An arginine on a strand of the target, the GTP-binding protein Era from Alphaproteobacteria, offered the binder both a charged side chain and a backbone open to hydrogen bonding. Hydrophobic residues flanked it, and the site extended to a helix followed by an acidic loop.

Target sequence: MDRDVRLRTRIRVQALLRQCQSRGVFAAVVVSGDPDAGAVLVKVNTLGNGCWVLSQIRLPDGRPAWMRGTGEQAVTEQEADAYIARQRGYDDDLWVVEVEDRKGWHPLIDEVLL

Starting design, an 87-residue minibinder: GFSPEEREEIKRFLEDLKRIIKDLSSIIARRKGKKLGEFDLEDMAEALEEYAAKSPFAREYAEKYGGDRRFARELLRFQDVILRALQ

Predicted structure:
């Protein structure tokens, strides 16, 4: 059955990478997940001032939303990596993308709810 | 982003999830002696099946996510974020 022209996860991840590239911000896929329907984790690394991990939640209407999985305060990179490992233990279809920016910019700033 | 009205709907949805997660945690703790953070997908899915049998509200959410097991996975992934964000 074909009823969907929505972008697959692999394509959405590629778009995230291109958004970072267009701003001169380094980003890379650290772990590839399910290319069609995997959810995405984004590790935001400020290169010395802490990290956040953004977790994609799917709303009941199907729209994606983003939450700061590690909380409002920056955590250490070790804590961010531990969060990611725990998430991957729950769901091995996840993608992990890392974005590096000293000021904490990332392409999802206007889409984070919490 | 989201409009102010949409943000209120999302907040209500997250509060519903918080209630569901807390109730499932109580079921798992009672049946298996496990704490939050010790649950695996089977623990959560079994608890959700019991819970949704007596909660049409939880049943409706599970259906929107494609079934008990898929909804349980979402709850497991987001439990910490949701519980923290709504304290």
């Amino acid at each position: 059955m074909d009823r969907d022209v929505r972008l697959r996860t692999r394509i959405r991840v590629q778009a995230l990478l291109r958004q970072c590239q267009s701003r001169g911000v380094f980003a890379a896929v650290v772990v590839s997940g399910d290319p069609d329907a995997g959810a995405v984790l984004v590790k935001v690394n400020t290169l010395g001032n802490g990290c956040w991990v953004l977790s994609q939640i799917r709303l009941p209407d199907g729209r994606p939303a983003w939450m700061r999985g590690t909380g409002e305060q920056a955590v250490t990179e070790q804590e961010a990596d531990a969060y990611i490992a725990r998430q991957r233990g729950y769901d091995d279809d996840l993608w992990v993308v890392e974005v590096e920016d000293r000021k904490g910019w990332h392409p999802l700033i206007d889409e984070v709810l919490l | 982003g989201f409009s102010p009205e949409e943000r209120e709907e999302i907040k209500r949805f997250l509060e519903d999830l918080k209630r569901i997660i807390k109730d499932l945690s109580s079921i798992i703790a009672r049946r298996k002696g496990k704490k939050l953070g010790e649950f695996d997908l089977e623990d959560m899915a079994e608890a959700l099946e019991e819970y949704a049998a007596k909660s049409p509200f939880a049943r409706e959410y599970a259906e929107k996510y494609g079934g008990d097991r898929r909804f349980a996975r979402e709850l497991l992934r987001f439990q910490d974020v949701i519980l923290r964000a709504l304290q």

All structures and effects on binding were computed predictions, and none was measured.

That arginine, target R58, initially met binder Y65 and E74. The binder's N-terminal loop and helix 1 laid F2, I10 and F13 across a patch including target L59, P60 and L113. Binder helix 4 placed F78 against target I57, V81 against target M67, and R73 and R77 beside target D91. Each step made one or more replacements in the baseline, meaning the best design up to that point.

Step 1. The L17V+E74K form of the binder was predicted to grip the target less tightly than the starting design, which remained the baseline. In helix 4, E74 had formed a salt bridge with target R58, whereas lysine found no lasting partner. In helix 1, shortening L17 removed a faint contact with target I57. Putting a positive charge beside an arginine seemed the likelier cost, though the replacements were not tested separately.

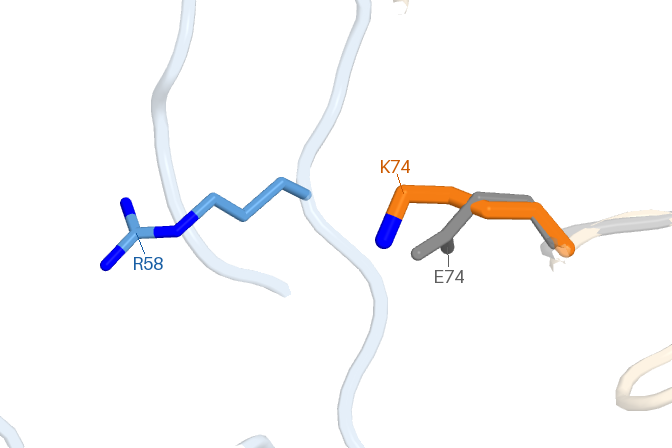
E74K beside target R58, with the old side chain in gray, the new one in orange and the target residue in blue. Here and below, any dashes link polar atoms that lie close in one sampled model; the text follows the consensus of the predictions, so the two can differ.

Step 2. Carrying E6P, the binder was expected to bind worse than the baseline. The salt bridge from E6 in helix 1 to target R63 disappeared, and although binder E9 took it over, F2 lost its packing against target L59 and R63. Proline may have disturbed the start of the helix and the loop before it.

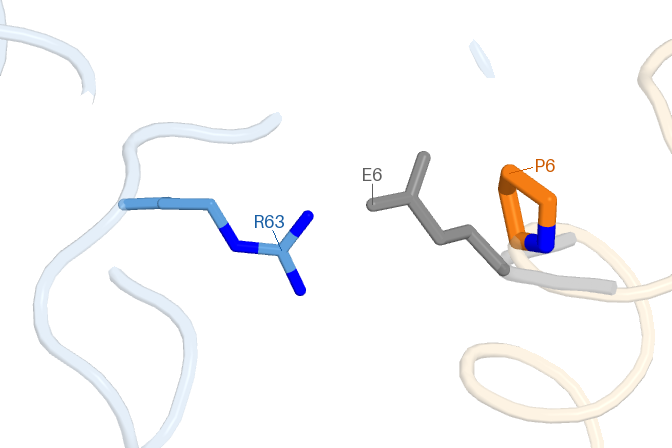
Binder replacement E6P, shown with target R63.

Step 3. When G1E was introduced, the computed verdict for binding was impairment. This N-terminal loop position only grazed target D110 before and after. Farther away, binder R77 exchanged its hydrogen bonding to target Q87 for a salt bridge with target D91. Repulsion between glutamate and the target aspartate was conceivable, but the local contacts gave no clear explanation.

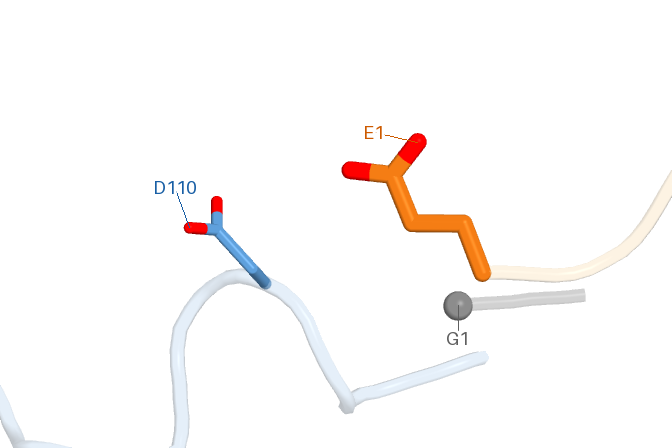
G1E at the binder's N-terminus, with target D110.

Step 4. With A85Y, the binder was predicted to bind about as before, and the baseline kept alanine. Both side chains rested against target L114 from the end of helix 4. The ring gained no new partner, suggesting that there was room for bulk here but little reward for it.

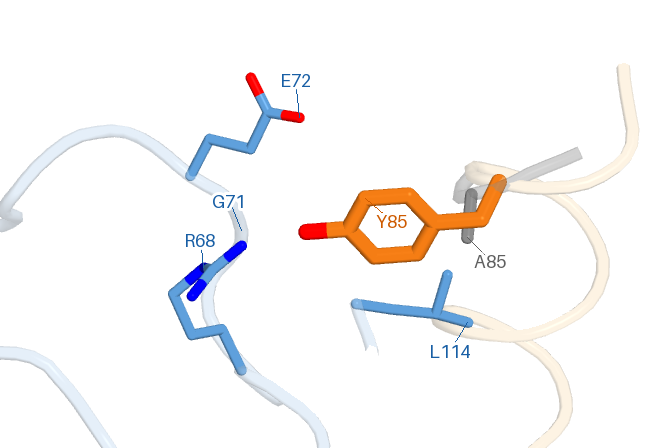
A85Y among target R68, G71, E72 and L114.

Step 5. The Y65F+R73K variant was computed to leave the binder better able to bind, and it became the baseline. In helix 3, F65 still lay against target R58 but gave up the hydroxyl's hydrogen bond to its backbone, which binder E74 now engaged. In helix 4, K73 kept the salt bridge to target D91 and added one to target D93. Lysine may have fitted this acidic loop better, but the step could not divide the credit between the replacements.

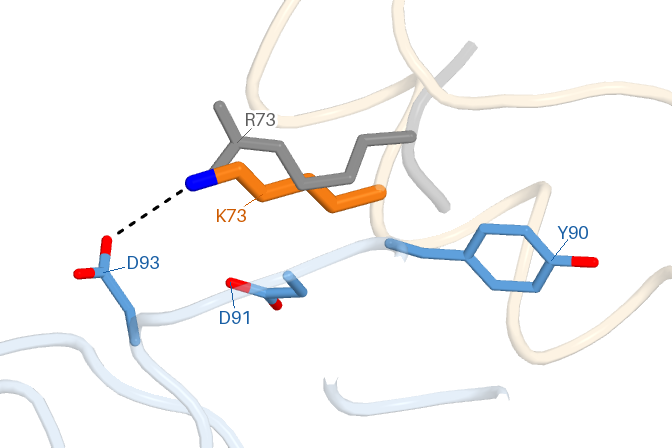
R73K near target Y90, D91 and D93.

Step 6. The L76Y+R84A form was modelled as gripping the target far less tightly than the new baseline. Both positions lay in helix 4. Tyrosine preserved the leucine's contact with target Y90, while alanine lost the arginine's hydrogen bond to the backbone of target G69 and its packing against target T70. Losing that reach may have loosened the end of the helix, although the bulkier Y76 could also have contributed.

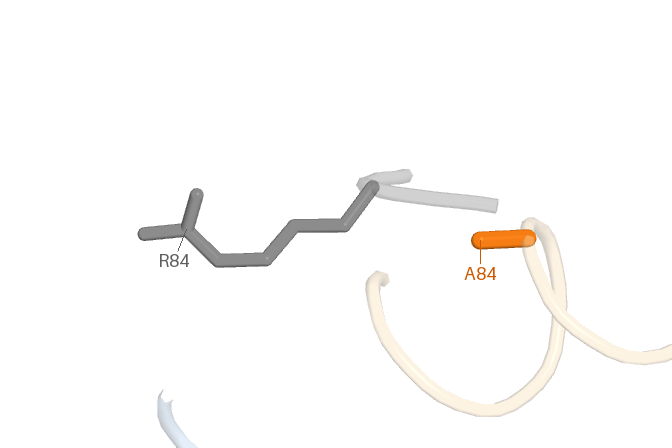
R84A, with the old binder laid onto the new pose and no target residue near enough to draw.

Step 7. Carrying G1H, the binder was predicted to bind worse than the baseline. Glycine had only brushed the target, whereas histidine leaned on target D110 and hydrogen-bonded to it. Meanwhile, binder R77 lost its salt bridge with target D91. The added contact at the terminus may not have made up for that distant loss.

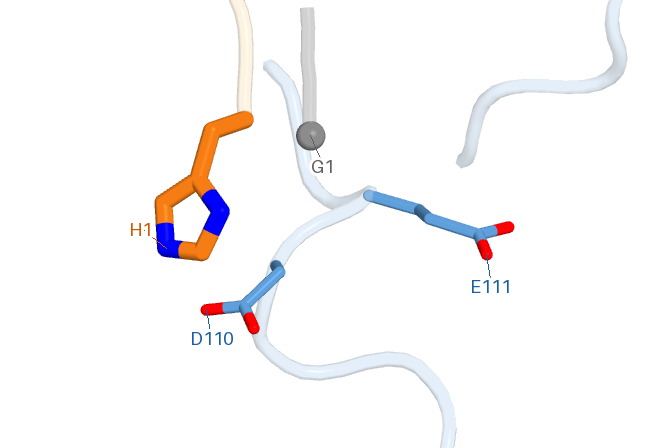
G1H alongside target D110 and E111.

Step 8. Once F39Q was introduced, the prediction was for impaired binding. F39, in a binder loop, had lightly touched target Y90, and glutamine made no persistent contact. Nearby, the backbone of binder G37 lost its hydrogen bond to target R86. The phenylalanine may have helped position this loop despite making so little contact itself.

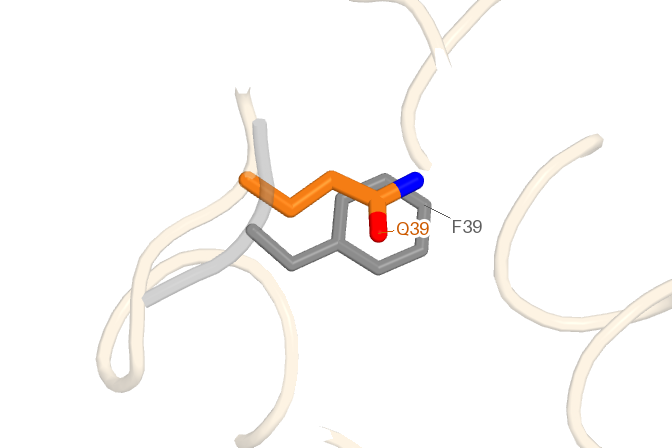
F39Q in the binder, with no target residue close enough to be shown.

Step 9. With G1S+K64Q, the binder was expected to bind less avidly. Q64 in helix 3 settled against target P60, which lysine had only skimmed, while S1 stayed at the margin of target D110. Binder F2 and F13 lost their packing against target E111 and I57, respectively. Acidic, aromatic and small polar residues at position 1 had now all accompanied setbacks, perhaps reflecting a preference for flexible glycine, though K64Q clouded this case.

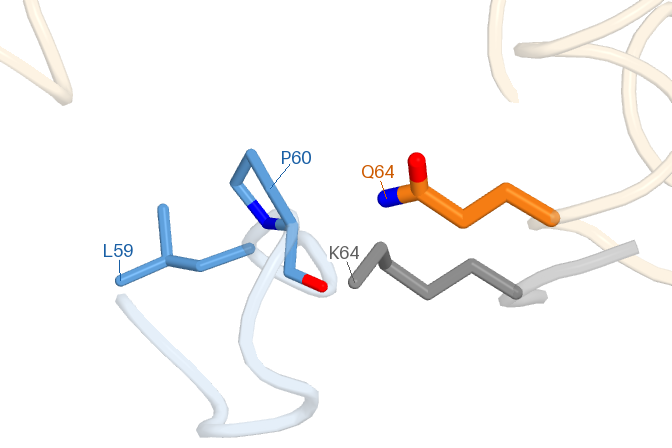
K64Q next to target L59 and P60.

Step 10. The F65Y+R77S variant was predicted to leave the binder much less able to bind. Y65 recovered its hydrogen bond to the backbone of target R58. In helix 4, R77 had linked the backbone of target Q56 to the carboxylate of target D91, and serine reached neither, only glancing off target Q87. A long cation seemed suited to spanning that gap, but its loss was not separated from the return of tyrosine.

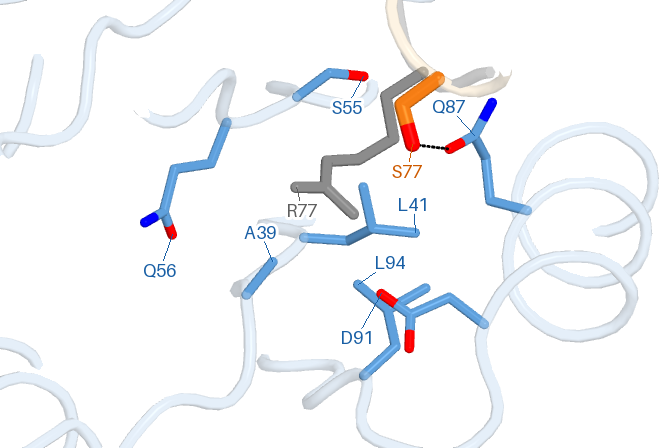
R77S amid target residues including S55, Q56, Q87, D91 and L94.

Step 11. The V81P form was computed to hold the target less tightly. Proline retained the valine's contact with target M67 and also met target G69, but binder D80 came away from target R86 and E74 lost its hydrogen bond to the backbone of target R58. Lacking an amide hydrogen, proline probably distorted helix 4, which carried both of those binder residues.

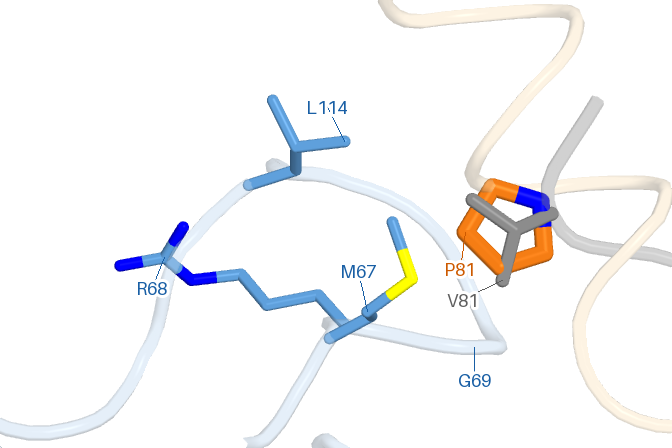
V81P with target M67, R68, G69 and L114.

Step 12. Carrying E6K+F78H, the binder was predicted to bind much like the baseline, and neither replacement was kept. K6 formed a salt bridge with target D61 in place of the glutamate's bridge to target R63. H78 kept contact with target I57, lost target M67, and gained packing against target S55 and a hydrogen bond to the backbone of target Q56. Each position may have compensated locally, or a gain at one may have hidden a loss at the other.

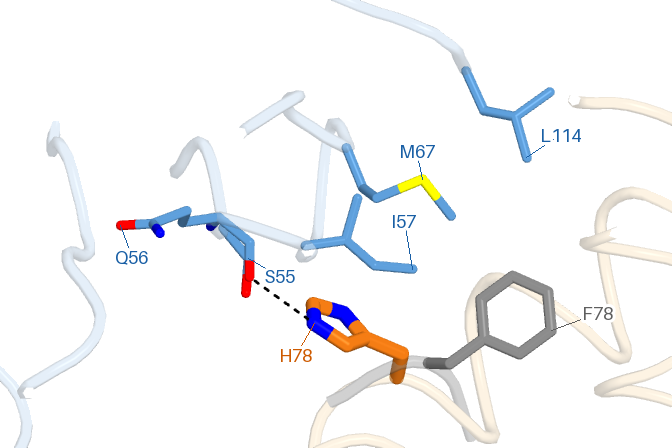
F78H surrounded by target S55, Q56, I57, M67 and L114.

Step 13. When D40T+K73R was introduced, the modelled verdict was weaker binding. Threonine lost the slight contact that loop residue D40 had made with target Y90. R73 still paired with target D91 but no longer with target D93. This mirrored step 5 and supported lysine at position 73, again without isolating it.

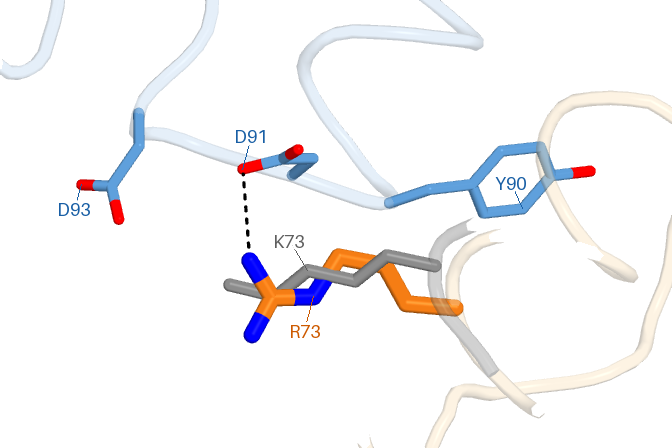
K73R facing target Y90, D91 and D93.

Step 14. With F13Y, the binder was expected to bind more avidly, and the replacement joined Y65F+R73K in the baseline. In helix 1, F13 had lain against target I57, L59 and P60. Tyrosine kept the contact with target P60 and hydrogen-bonded to the backbone of target R58. Binder F65 also gained packing against target L59, and E74 a salt bridge with target R58. The new hydroxyl plausibly satisfied an available backbone group and helped seat its neighbours.

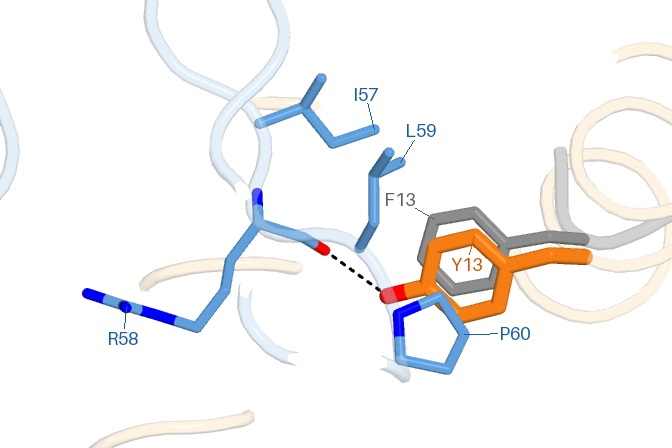
F13Y beside target I57, R58, L59 and P60.

Step 15. The L14Q+R70P variant was computed to leave the binder far less able to bind than this updated baseline. L14 in helix 1 had only grazed target I57 and L114, and glutamine was similarly peripheral. Proline removed the light contacts of R70, in helix 4, with target A37 and D93, and the salt bridge from binder E74 to target R58 also went. The direct losses seemed too small to explain the result, so disturbed helix packing or geometry was a possibility.

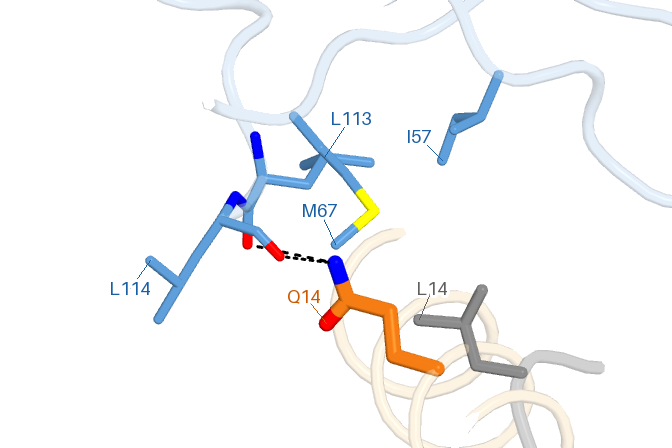
L14Q near target I57, M67, L113 and L114.

Step 16. The F65Y+F78S form was predicted to grip the target far less tightly. Y65 hydrogen-bonded to the backbone of target R58 but lost the phenylalanine's packing against target L59 and P60. S78 still touched target I57 but fell short of target M67. Hydrophobic contact thus thinned on both helix 3 and helix 4, and either change could have been responsible.

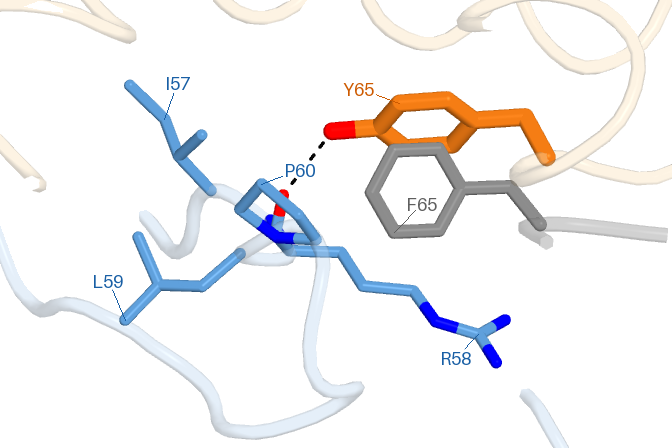
F65Y with target I57, R58, L59 and P60.

Step 17. Carrying V81P, now alongside Y13, the binder was modelled as binding far worse than the baseline. Proline again met target M67 and G69, while binder D80 lost its hydrogen bond to target Q87 and F65 slipped off target L59. As in step 11, local packing survived, which pointed to strain in the helix backbone as the likely cause.

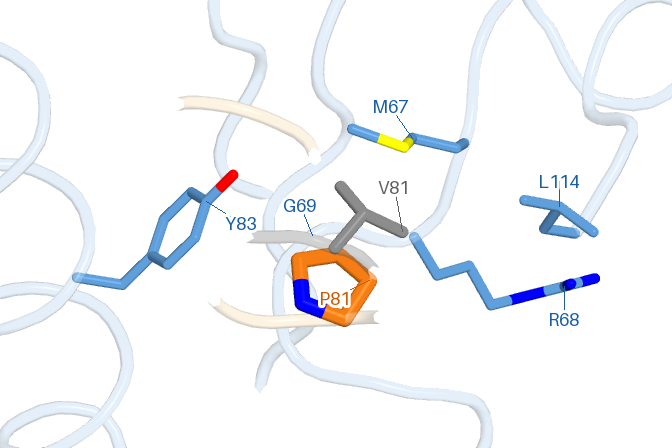
V81P among target M67, R68, G69, Y83 and L114.

Step 18. When F65Y was introduced alone, the computed verdict for binding was severe impairment. Tyrosine again traded packing against target L59 and P60 for a hydrogen bond to the backbone of target R58. Binder Y13 already engaged that residue's backbone, so another hydroxyl may have crowded the spot and displaced the ring. This isolated a preference for phenylalanine at position 65, at least with Y13 present.

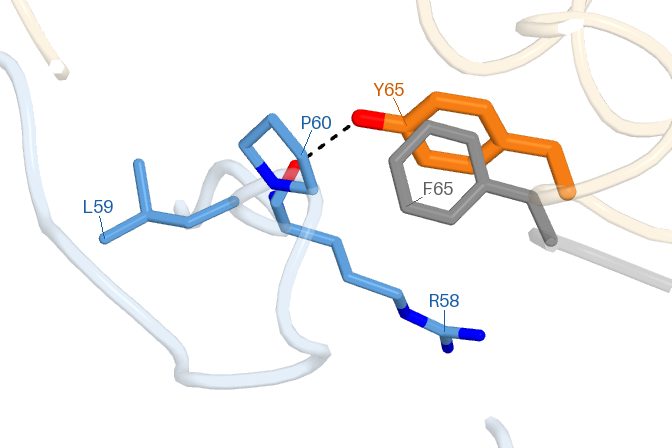
F65Y against target R58, L59 and P60.

Step 19. With F78S alone, the binder was predicted to bind far less avidly. Serine kept contact with target I57 but lost target M67, and binder F2 and F65 also shed some packing. Since histidine had lost target M67 in step 12 without an overall penalty, albeit together with E6K, the missing bulk of a ring seemed a better explanation than that contact alone.

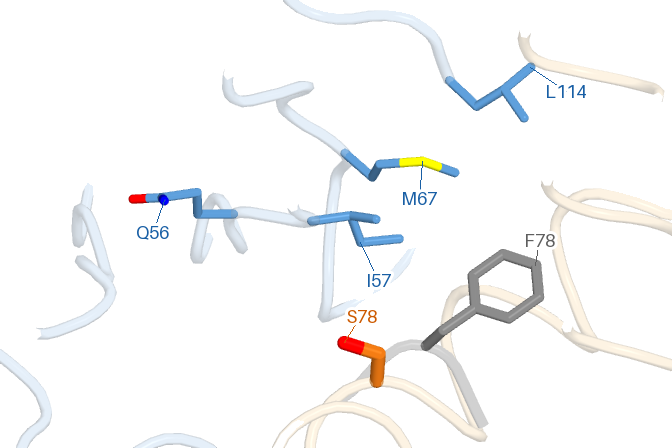
F78S beside target Q56, I57, M67 and L114.

The best design overall was the baseline from step 14, carrying F13Y+Y65F+R73K. It was predicted to bind far better than the starting design, and its interface was modelled with confidence.

Final sequence: GFSPEEREEIKRYLEDLKRIIKDLSSIIARRKGKKLGEFDLEDMAEALEEYAAKSPFAREYAEKFGGDRRFAKELLRFQDVILRALQ

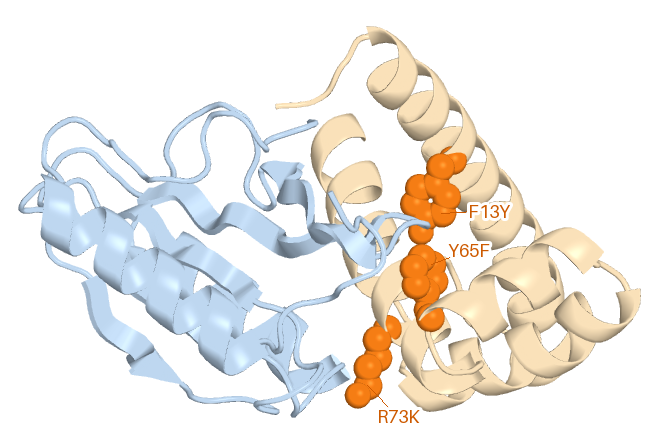
The whole final complex, with the target in pale blue, the binder in pale orange and the side chains that differ from the start as orange spheres.

The predictions favored a binder that enclosed target R58, L59 and P60 with complementary side chains: tyrosine at position 13 to bond to the backbone, phenylalanine at 65 for nonpolar packing, and probably an acid at 74 to meet the arginine's charge. Along helix 4, they favored a ring at 78 over target I57 and valine over proline at 81 beside target M67. Paired replacements suggested, less firmly, lysine at 73 for target D91 and D93, arginine at 77 to span target Q56 and D91, and arginine at 84 to reach the loop around target T70. Binder F2 and I10 covered target L59 and L113 but were never varied.

The predictions disfavored proline in the contacting helices, serine in place of the large side chains of helix 4, a hydroxyl at 65 alongside Y13, and the replacements tried at G1 and F39. An added hydrogen bond did not reliably improve predicted binding, and its value appeared to depend on what happened to the rest of the interface.